The target is subunit G of carbon monoxide dehydrogenase from Aeromicrobium, or possibly one domain of it. The binder is a minibinder, a small helical protein of 94 residues. Every structure and every verdict below comes from a structure prediction model and how it rates the interface; nothing here has been measured.

Target sequence: MKSIERHLAVNKPARLVWDYLSDFRSTNDWDPGTKQTTRESGDGGVGTVYKNVSEFAGNEVEITYTVTEVTPGSSITLAGESKSFTSTDTITVDGSETEARVTYVAEFDFHGLAKLAEPFAGLPLKKLGDDAAEQMQQELEKI

Starting binder sequence: DIEFDEDDFFKKFEKLLKRLYREIKEEFKKKKENGEDDEEILKILMKRIPKKVMKFFKNNGFDSDDDDVVRYNIYRLIFYVLMSAIDELEELAQ

Co-folded model of the target and the binder:
């Protein structure tokens, strides 16, 4: 199992940061690996389904994300399913009316033959996580 | 010391990929005709890929232990080739 965890802080109201990040379609803005995220069903609550098309390490990956847990204003967890792996992505927002802190945790479980690739995923995942955190910072400064 | 030609390196890597996929397809067919299990065949063939990619880099003057950029690219390309091989072999099983 591989995981990434990133922390960032912005001088923006936590409520606005939460509203932005809790809509997973915001990955279209801040995730450099995402080619497209669309909402397939739901309104953002538990059971909401997103379809994500991403590029990772040169491969195109289709991921279906389902929202599994929401603590409004605070955290959202999505279960990602793809052909080769599953993921658990948690976005946590904390702060005040003047500043916010974001924690993004993604855990990946590789299946079948893709387990043979898992030992080589760590460095590409680190790069992706670093790039996404940098781009997310930039996008949050604009809201 | 040695002049690095990026276009030549990419062309050589592309030739390596074509050769690997061809060899994997041929060996898959032979082992399947001999009654071997598809998943076990694929596992054996895919385990050869990291070694071949690392050897390719070494033969072109790069080692995974030399620096972080080289290690990142070796890991990235191994991951890419392994995942692409799964796609290629799933098409064969049709």
């Amino acid at each position: 199992m591989k995981s990434i965890e990133r922390h960032l802080a912005v001088n923006k109201p936590a409520r606005l940061v939460w509203d932005y990040l809790s809509d997973f379609r915001s990955t279209n803005d801040w995730d450099p690996g995402t080619k497209q995220t669309t909402r397939e069903s739901g309104d953002g609550g538990v059971g909401t389904v997103y379809k994500n098309v991403s590029e990772f390490a040169g491969n195109e990956v289709e991921i279906t994300y389902t929202v599994t847990e929401v603590t409004p204003g605070s955290s959202i967890t999505l279960a990602g399913e793809s052909k080769s792996f599953t993921s658990t992505d948690t976005i946590t927002v904390d702060g005040s009316e003047t500043e916010a802190r974001v924690t993004y945790v993604a855990e990946f479980d590789f299946h079948g033959l893709a387990k043979l690739a898992e030992p080589f995923a760590g460095l590409p995942l680190k790069k992706l996580g670093d790039d996404a955190a940098e781009q997310m910072q930039q996008e949050l400064e604009k809201i | 010391d040695i002049e690095f030609d990026e276009d030549d390196f990419f062309k050589k890597f592309e030739k390596l990929l074509k050769r690997l996929y061809r060899e994997i397809k041929e060996e898959f067919k032979k082992k399947k005709e001999n009654g071997e299990d598809d998943e076990e065949i694929l596992k054996i063939l895919m385990k050869r890929i990291p070694k071949k990619v690392m050897k390719f880099f070494k033969n072109n003057g790069f080692d995974s232990d030399d620096d972080d950029v080289v290690r990142y690219n070796i890991y990235r390309l191994i991951f890419y080739v392994l995942m692409s091989a799964i796609d290629e072999l799933e098409e064969l099983a049709q």

The site is mostly greasy. Its centre is helical, with Leu113, Ala114, Leu116, Ala117, Phe120, Ala121, Leu123 and Pro124 offering nonpolar surface. Beside them lie Phe56 and Phe110 on strands and Ala57 in a loop. The edge is more polar, with Gly58, Asn59 and Lys83, while Lys127 sits near the far end of the helical patch.

The starting binder covers this surface with its second and third helices. Helix 2 lies over target Leu113, Leu116 and Phe120, and helix 3 runs across the rest. Each variant below changes three binder residues at once, so an outcome belongs to the set unless another variant separates the parts.

## Variant 1: K47Q, F79M, S84P

In the starting design, binder Lys47 on helix 2 lies against target Leu116. Phe79, on helix 3, fills the centre of the site, touching Phe56, Ala57, Phe110, Ala117, Phe120 and Ala121. Ser84, also on helix 3, hydrogen-bonds to Asn59. The swaps put Gln, Met and Pro in these places.

The modelled interface deteriorates sharply, and the starting design stays the best so far. The model can't settle on a way to dock this variant, so there are no new contacts to read. One likely reason is Pro84, since proline fits poorly within a helix.

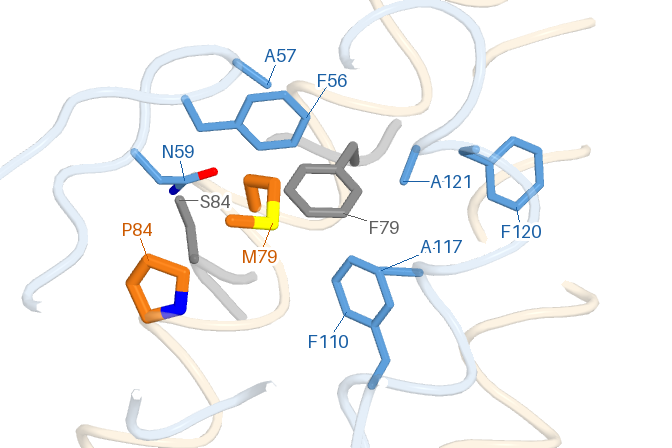
Close-up of F79M and S84P laid onto the earlier design's pose, with the old side chains gray, the new ones orange and target residues including Phe56, Asn59, Phe110 and Phe120 blue. Only one of the repeated predictions is pictured each time, with dashes for its possible hydrogen bonds; the text follows the consensus of the predictions, so the two can differ.

## Variant 2: E39Q, R71A, L82F

Glu39 on helix 2 has no steady partner on the target. On helix 3, Arg71 lies along target Leu123, and Leu82 nestles against Ala117 and Phe120.

This set is expected to hurt binding badly, and it is not kept. Phe82 does add Leu116 to its contacts, but Ala71 only skims Leu123, and Gln39 makes just a light touch on Leu113. Elsewhere, binder Phe79 loses Phe120, and Met83 trades Ala117 for Asn59. Ala71 is probably too short to cover Leu123 as Arg did.

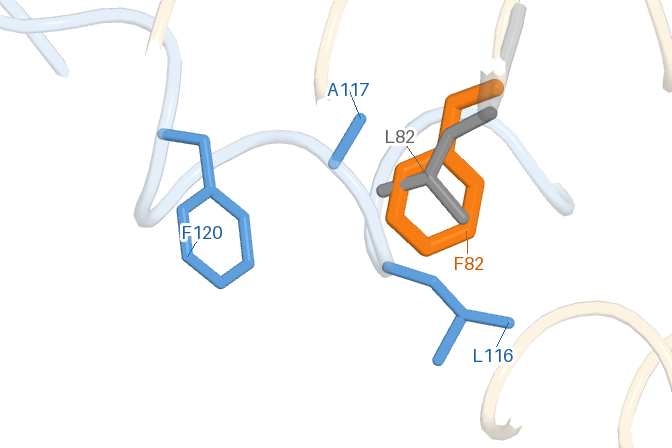
Close-up of L82F with target residues Leu116, Ala117 and Phe120.

## Variant 3: K43V, Y80H, M83S

Lys43 on helix 2 is a marginal residue, grazing target Leu113 and Leu116. Tyr80 on helix 3 covers Gly58 and Asn59 at the polar edge, and Met83, one turn along, sits on Ala114 and Ala117.

The prediction is much poorer than for the starting design, which remains the reference. His80 keeps both of Tyr80's neighbours and adds a hydrogen bond to Asn59. Val43 retains only a faint contact with Leu116, while Ser83 leaves the two alanines and just reaches Asn59. Ser is small and polar, which likely suits that nonpolar spot less well than Met.

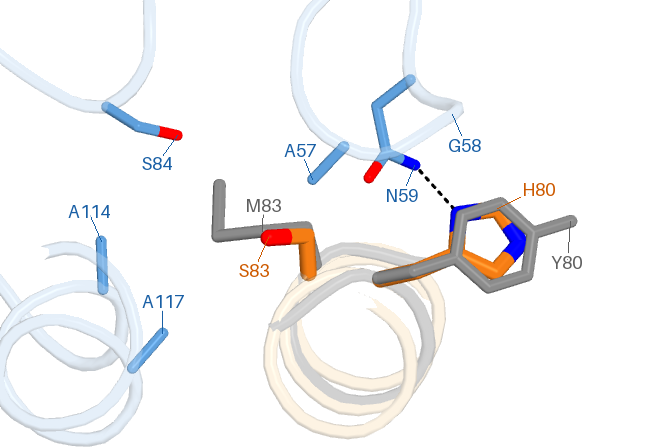
Close-up of Y80H and M83S with target residues Ala57, Gly58, Asn59, Ser84, Ala114 and Ala117.

## Variant 4: P50I, Y75D, F79T

Pro50, on helix 2, rests on target Phe120. Tyr75 on helix 3 touches Phe120 and Leu123, and Phe79 holds its broad central patch.

Here too the modelled interface falls far behind, so none of the swaps is carried forward. Ile50 reaches Leu116 as well as Phe120, and Asp75 stays near Tyr75's old neighbours. Thr79, however, keeps only Ala57 and a side-chain hydrogen bond to the backbone of Phe120. Binder Met54 gains Phe120 and Tyr80 gains Ala57, while Arg71 loses Leu123 and Met83 loses both alanines. Thr is probably too small to fill the space Phe79 occupied.

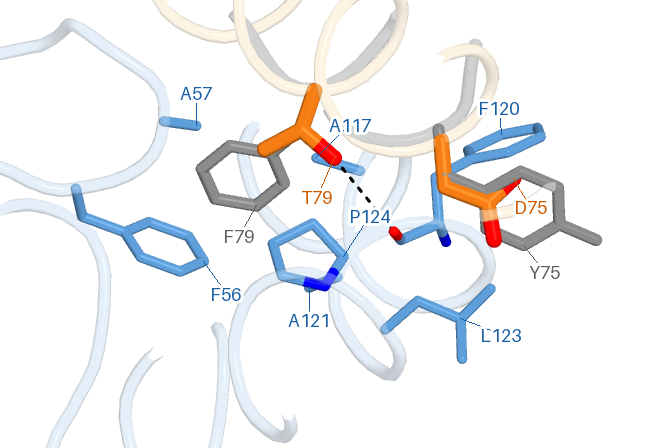
Close-up of F79T and Y75D with target residues Phe56, Ala57, Ala117, Phe120, Ala121, Leu123 and Pro124.

## Variant 5: Y72W, Y75F, R76M

All three positions are on helix 3. Tyr72 spans target Leu123, Pro124 and Lys127; Tyr75 touches Phe120 and Leu123; Arg76 lies on Ala57.

The set is expected to hurt substantially, and the starting design stands. No docked arrangement emerges with any certainty, so the new side chains' contacts are unknown. The swaps to Phe75 and Met76 remove a hydroxyl and a charge, and that loss of polarity may contribute.

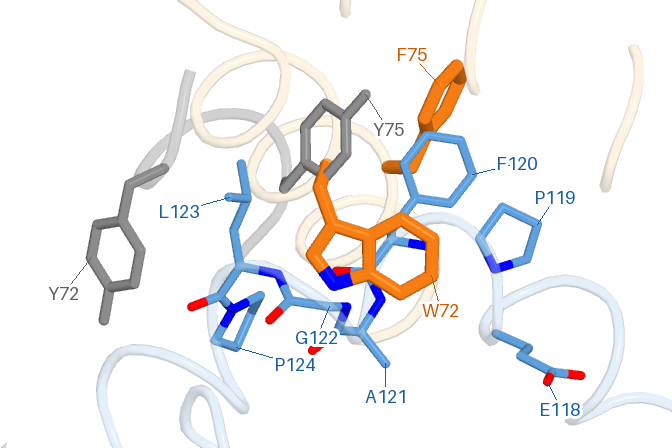
Close-up of Y72W and Y75F laid onto the earlier design's pose, with target residues from Glu118 to Pro124.

## Variant 6: M46I, Y75Q, E90D

Met46 on helix 2 packs against target Leu116. Tyr75 contacts Phe120 and Leu123, and Glu90, near the end of helix 3, forms a salt bridge with Lys83.

The modelled interface gets worse, though less drastically than in the variants above, and the swaps are dropped. Ile46 adds Leu113. Gln75 adds Pro124, and its side chain hydrogen-bonds to the backbone of Leu123. Asp90 loses Lys83 and only brushes Leu113, while binder Ile86 gives up Ala114. Asp is shorter than Glu, which probably explains the lost salt bridge and perhaps part of the decline.

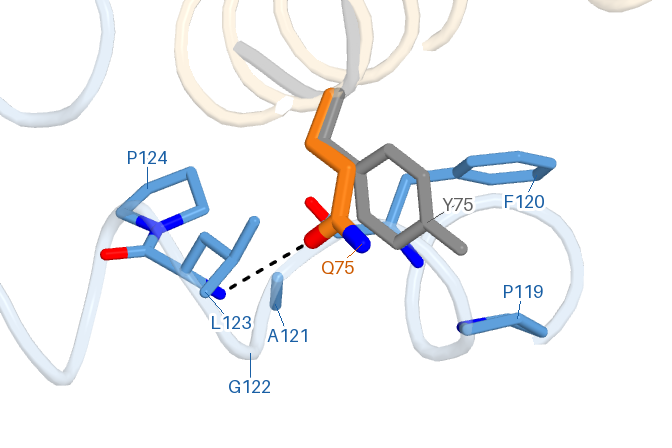
Close-up of Y75Q with target residues from Pro119 to Pro124.

## Variant 7: F79M, Y80N, L82F

This set returns to the middle of helix 3. Phe79 fills the centre of the site, Tyr80 covers target Gly58 and Asn59, and Leu82 sits on Ala117 and Phe120.

A steep decline is predicted, and nothing changes in the best design so far. The model offers no trustworthy placement for the trio. Met79 is nonpolar but lacks an aromatic ring, a plausible handicap among the target's phenylalanines.

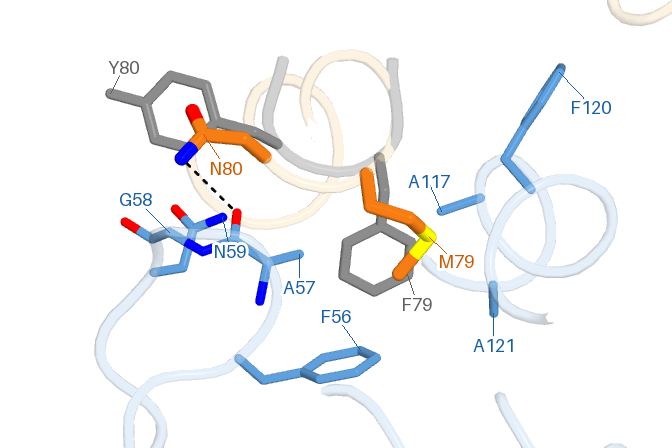
Close-up of F79M and Y80N with target residues Phe56, Ala57, Gly58, Asn59, Ala117, Phe120 and Ala121.

## Variant 8: Y75F, I78F, Y80M

Tyr75 touches target Phe120 and Leu123, its helix 3 neighbour Ile78 also sits on Phe120, and Tyr80 lies over Gly58 and Asn59.

The modelled interface deteriorates heavily, leaving the starting design in front. Again the docked position is too uncertain to give contacts. Phe78 is bulkier than Ile and may crowd the space beside Phe120, though the other two swaps could matter as much.

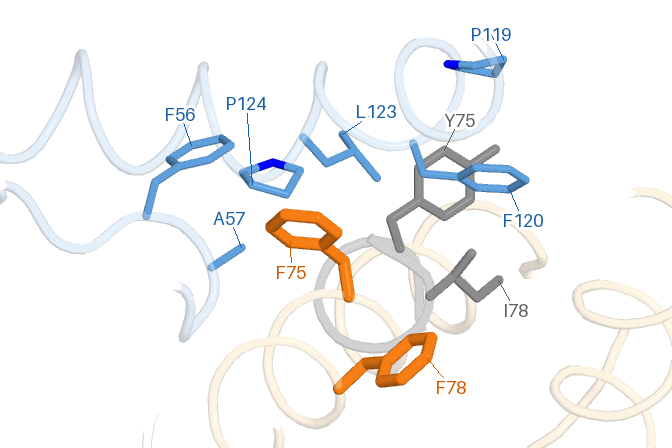
Close-up of Y75F and I78F laid onto the earlier design's pose, with target residues Phe56, Ala57, Pro119, Phe120, Leu123 and Pro124.

## Variant 9: M46L, Y72F, F79L

Met46 lies on target Leu116 from helix 2. On helix 3, Tyr72 reaches Leu123, Pro124 and Lys127, and Phe79 occupies the centre.

These swaps are expected to weaken the interface severely, and they go no further. With no reliable pose, the contacts can't be compared. Leu79 is greasy but not aromatic, so lost ring surface is again a reasonable suspicion.

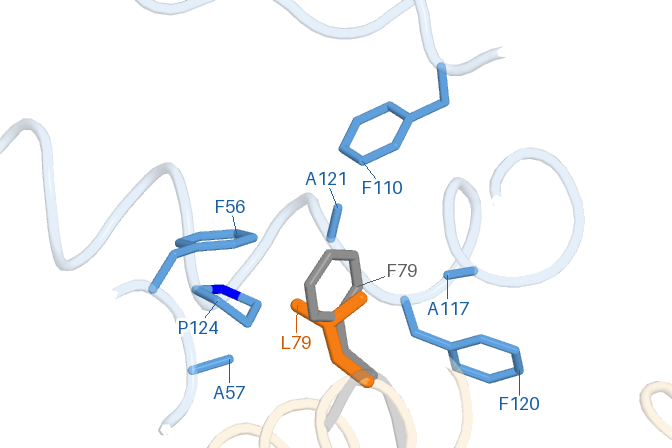
Close-up of F79L with target residues Phe56, Ala57, Phe110, Ala117, Phe120, Ala121 and Pro124.

## Variant 10: L42I, Y72N, I78V

Leu42 on helix 2 covers target Leu113. Tyr72 spans Leu123, Pro124 and Lys127, and Ile78 leans on Phe120.

The prediction drops a long way below the starting design, which is retained. How this variant would sit on the target is left unresolved. Two of the swaps are conservative; Y72N is not. Asn is smaller than Tyr and has no ring, so it probably covers less of the nonpolar surface.

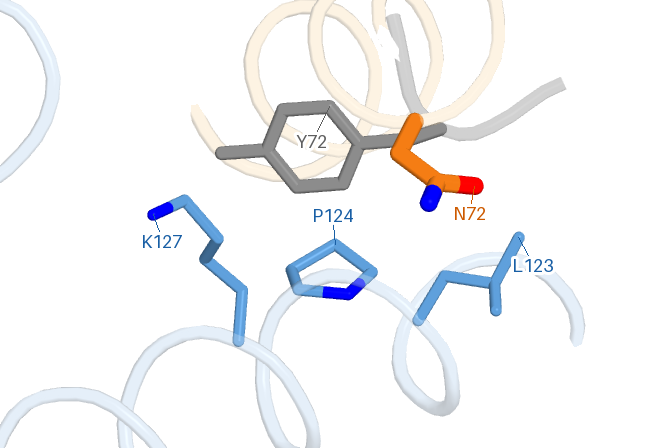
Close-up of Y72N with target residues Leu123, Pro124 and Lys127.

## Variant 11: R76L, I78G, M83F

On helix 3, Arg76 rests on target Ala57, Ile78 on Phe120, and Met83 on Ala114 and Ala117.

The modelled interface suffers a large loss, and the swaps are set aside. The model commits to no binding arrangement. Gly78 has no side chain to offer Phe120 and tends to loosen a helix, a likely part of the problem.

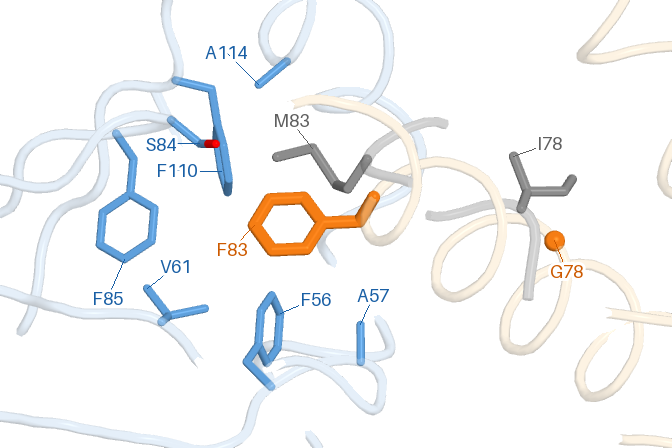
Close-up of M83F and I78G with target residues Phe56, Ala57, Val61, Ser84, Phe85, Phe110 and Ala114.

## Variant 12: K43F, K47R, L82G

Lys43 grazes target Leu113 and Leu116, and Lys47 lies against Leu116, both from helix 2. Leu82 on helix 3 covers Ala117 and Phe120.

Binding is expected to be hurt greatly, so the best design so far is unchanged. No dependable contacts can be listed for the new residues. Gly82 removes the nonpolar side chain that met Ala117 and Phe120, which probably costs something whatever the two helix 2 swaps do.

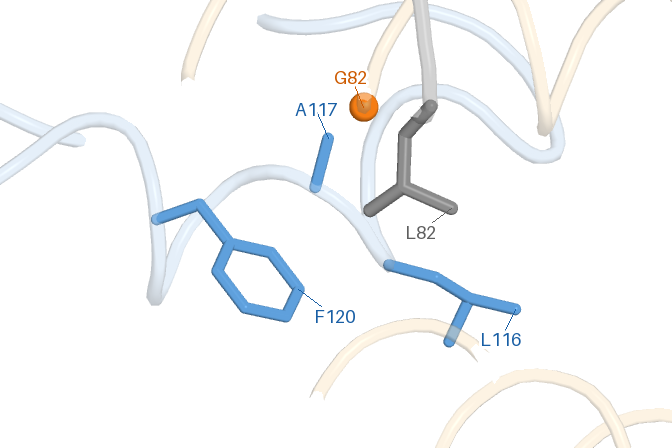
Close-up of L82G with target residues Leu116, Ala117 and Phe120.

## Variant 13: Y75V, R76V, Y80H

Tyr75 contacts target Phe120 and Leu123, Arg76 contacts Ala57, and Tyr80 covers Gly58 and Asn59.

The modelled interface deteriorates markedly, and the set is rejected. Yet the contacts look respectable. Val75 keeps both neighbours, and Val76 adds Pro124. His80's side chain hydrogen-bonds to Asn59 and to the backbone of Ala57, while its own backbone also bonds to Asn59. The one listed loss is Arg71's contact with Leu123, which seems too little to explain so large a fall.

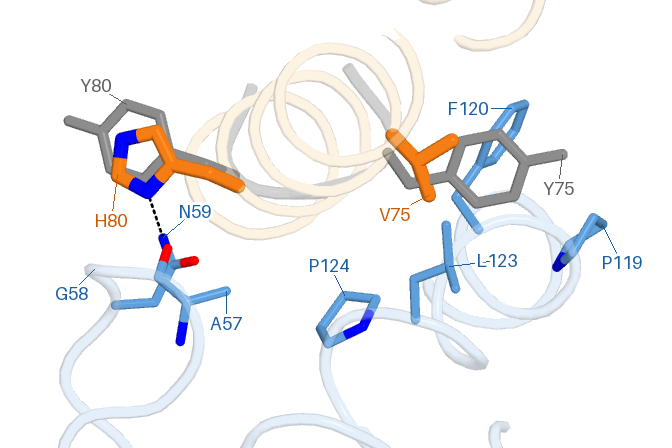
Close-up of Y80H and Y75V with target residues Ala57, Gly58, Asn59, Pro119, Phe120, Leu123 and Pro124.

## Variant 14: Y72H, Y80H, E90Q

Tyr72 reaches target Leu123, Pro124 and Lys127; Tyr80 sits on Gly58 and Asn59; Glu90 pairs with Lys83.

The variant is predicted to be far weaker than the starting design, which keeps its place. His72 loses Pro124. His80 bonds through its side chain to Asn59 and the backbone of Ala57, but Gln90 finds no steady partner. On helix 2, Leu42 gains Leu116 and Met46 gains Phe120, while Lys47 loses Leu116. Gln carries no charge, so the salt bridge goes with nothing in its place, a probable cost.

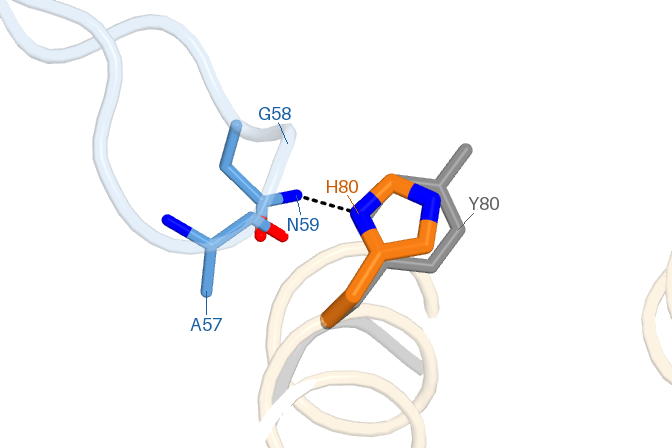
Close-up of Y80H with target residues Ala57, Gly58 and Asn59.

## Variant 15: P50I, Y80H, E90Y

Pro50 touches target Phe120, Tyr80 covers Gly58 and Asn59, and Glu90 holds its salt bridge with Lys83.

This time the modelled interface improves, and all three swaps are carried forward in a new best design so far. Ile50 spans Leu116 and Phe120. His80 keeps its neighbours and hydrogen-bonds to Asn59 through both side chain and backbone, and to the backbone of Ala57 through its side chain. Tyr90 gives up Lys83 but packs on Leu113 and bonds to its backbone. Met54 gains Phe120 and Leu89 gains Leu113, while Tyr72 loses Leu123 and Met83 loses Ala117. Tyr90's large aromatic side chain likely suits nonpolar Leu113, though the set can't be divided with certainty.

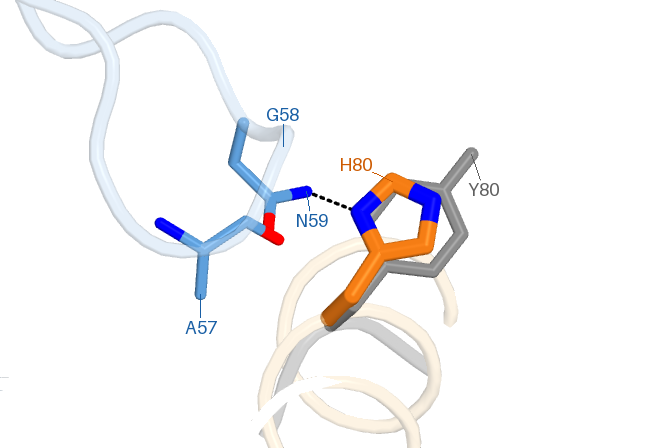
Close-up of Y80H with target residues Ala57, Gly58 and Asn59.

## Variant 16: L42Q, Y75Q, F79Y

These swaps build on the new best. There, Leu42 lies on target Leu113, Tyr75 on Phe120 and Leu123, and Phe79 on Phe56, Ala57, Ala117, Phe120 and Ala121.

The modelled interface improves again, and Gln42, Gln75 and Tyr79 join the best design so far. Gln42 stays on Leu113. Gln75 adds Pro124 and a side-chain hydrogen bond to the backbone of Leu123, and Tyr79 adds Phe110. Tyr72 regains Leu123, and Met83 picks up Asn59. In exchange, His80's backbone bond and Ser84's bond to Asn59 both disappear. Tyr79 keeps the aromatic ring in the centre, which probably helps this set hold together.

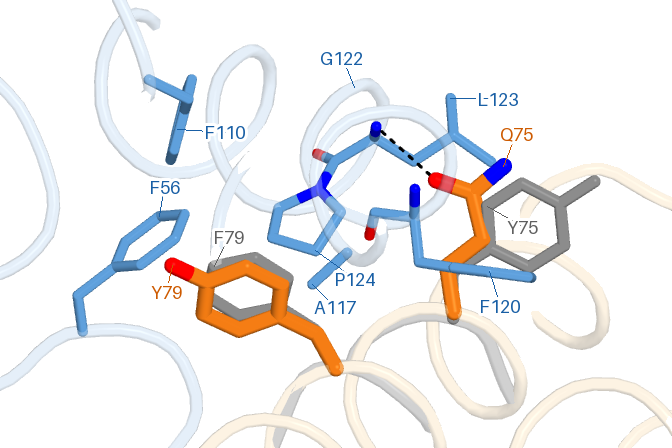
Close-up of F79Y and Y75Q with target residues Phe56, Phe110, Ala117, Phe120, Gly122, Leu123 and Pro124.

## Variant 17: K43V, D68E, R76L

Lys43 only grazes target Leu113 and Leu116. Asp68, early in helix 3, has no steady contact, and Arg76 lies on Ala57.

The set is expected to hurt, and it is left out. Val43 keeps a slight touch on Leu113, Glu68 comes lightly against Leu123 and Lys126, and Leu76 gains Pro124 while holding Ala57. Met83 loses Asn59. These contacts don't clearly account for the decline; losing Arg76's positive charge is one possibility.

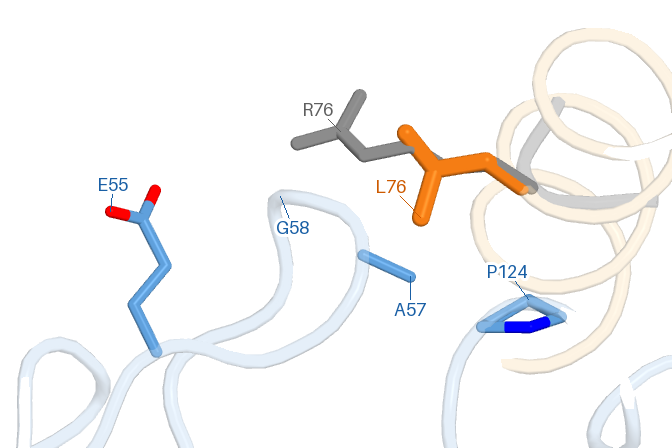
Close-up of R76L with target residues Glu55, Ala57, Gly58 and Pro124.

## Variant 18: D5Q, E33A, M46V

Asp5, in a loop, and Glu33, on helix 1, make no steady contact with the target. Met46 lies on Leu116.

The prediction barely moves, and the best design so far is kept as it was. Gln5 and Ala33 remain away from the interface, and Val46 still covers Leu116. Ser84 recovers its hydrogen bond to Asn59, but Met83 loses Asn59, Ile86 loses Ala114 and Leu89 loses Leu113. Val is smaller than Met but equally nonpolar, which may be why Leu116 tolerates it.

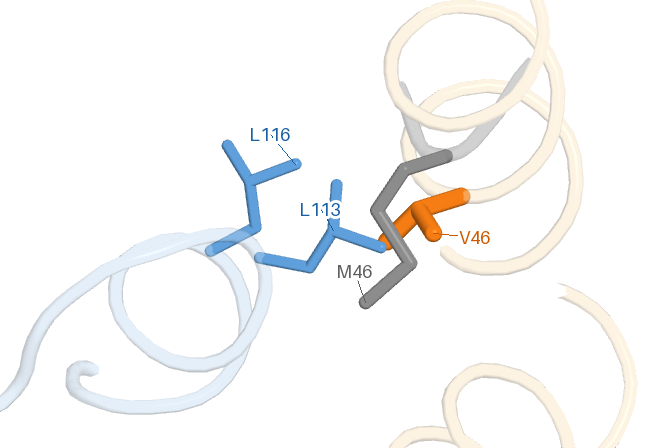
Close-up of M46V with target residues Leu113 and Leu116.

## Variant 19: L17A, K43V, M54L

Leu17 on helix 1 is clear of the target, Lys43 has its faint contacts with Leu113 and Leu116, and Met54 on helix 2 packs on Phe120.

The modelled interface is essentially level with the best so far, so the swaps are not adopted. Ala17 stays clear, Val43 still skims both leucines, and Leu54 keeps Phe120. Lys47 loses Leu116 and Met83 loses Asn59. Leu and Met are both nonpolar and similar in size, a likely reason for the small effect.

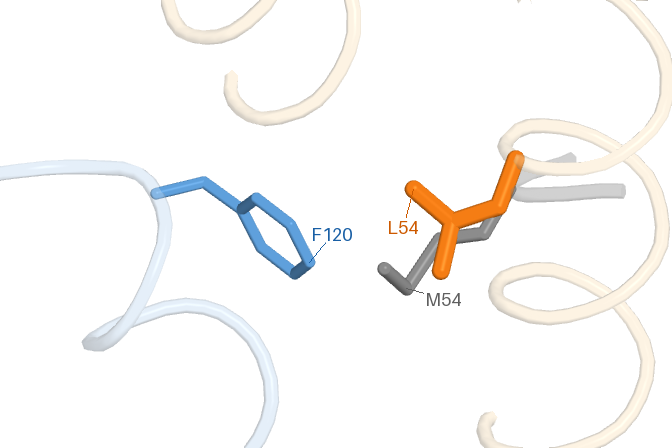
Close-up of M54L with target residue Phe120.

## The best design and what this target wants

The overall best is the design from variant 16. It carries L42Q, P50I, Y75Q, F79Y, Y80H and E90Y, and its predicted interface is far better than the starting design's.

Final binder sequence: DIEFDEDDFFKKFEKLLKRLYREIKEEFKKKKENGEDDEEIQKILMKRIIKKVMKFFKNNGFDSDDDDVVRYNIQRLIYHVLMSAIDELYELAQ

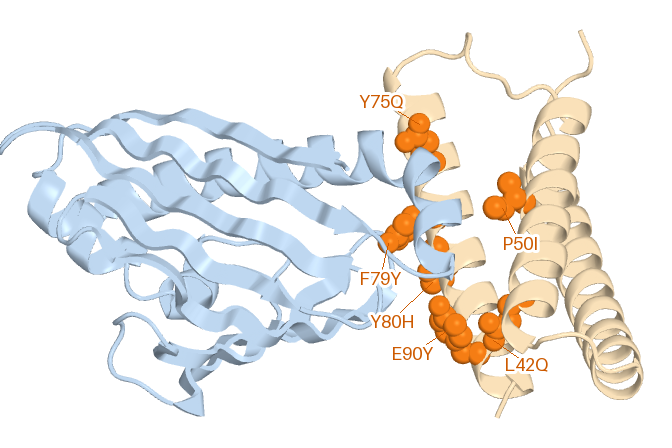
The whole final complex, with the target pale blue, the binder pale orange and the side chains that differ from the start shown as orange spheres.

The predictions favor an aromatic residue at binder position 79, facing target Phe56, Phe110 and Phe120. Phe and Tyr appear in the leading designs, while every set with Met, Leu or Thr there falls far behind. Around it, they favor keeping Ile78 and Leu82 as medium-sized nonpolar residues: sets with larger Phe or with Gly at either position do badly, as does the one with Val78.

At the polar edge, His80 can hydrogen-bond around Ala57, Gly58 and Asn59. It also appears in three poor sets, so it looks useful only in the right company. Position 75 seems to accept Gln, which can bond to the backbone of Leu123, although one set containing it scores worse. Asp, Phe and Val there appear only in losing sets. Tyr72 and Arg76 are best left alone on this evidence, since every set that replaces either one loses ground.

On helix 2, nonpolar residues at 46, 50 and 54 suit Leu116 and Phe120, with some freedom over which one. At position 90, Tyr against Leu113 is the favored replacement for Glu's salt bridge; Asp and Gln lose that bridge without comparable compensation. The main things to avoid are proline or glycine within helix 3 and small or charged side chains facing the greasy centre. Because the swaps were made in threes, these are leanings rather than proven rules.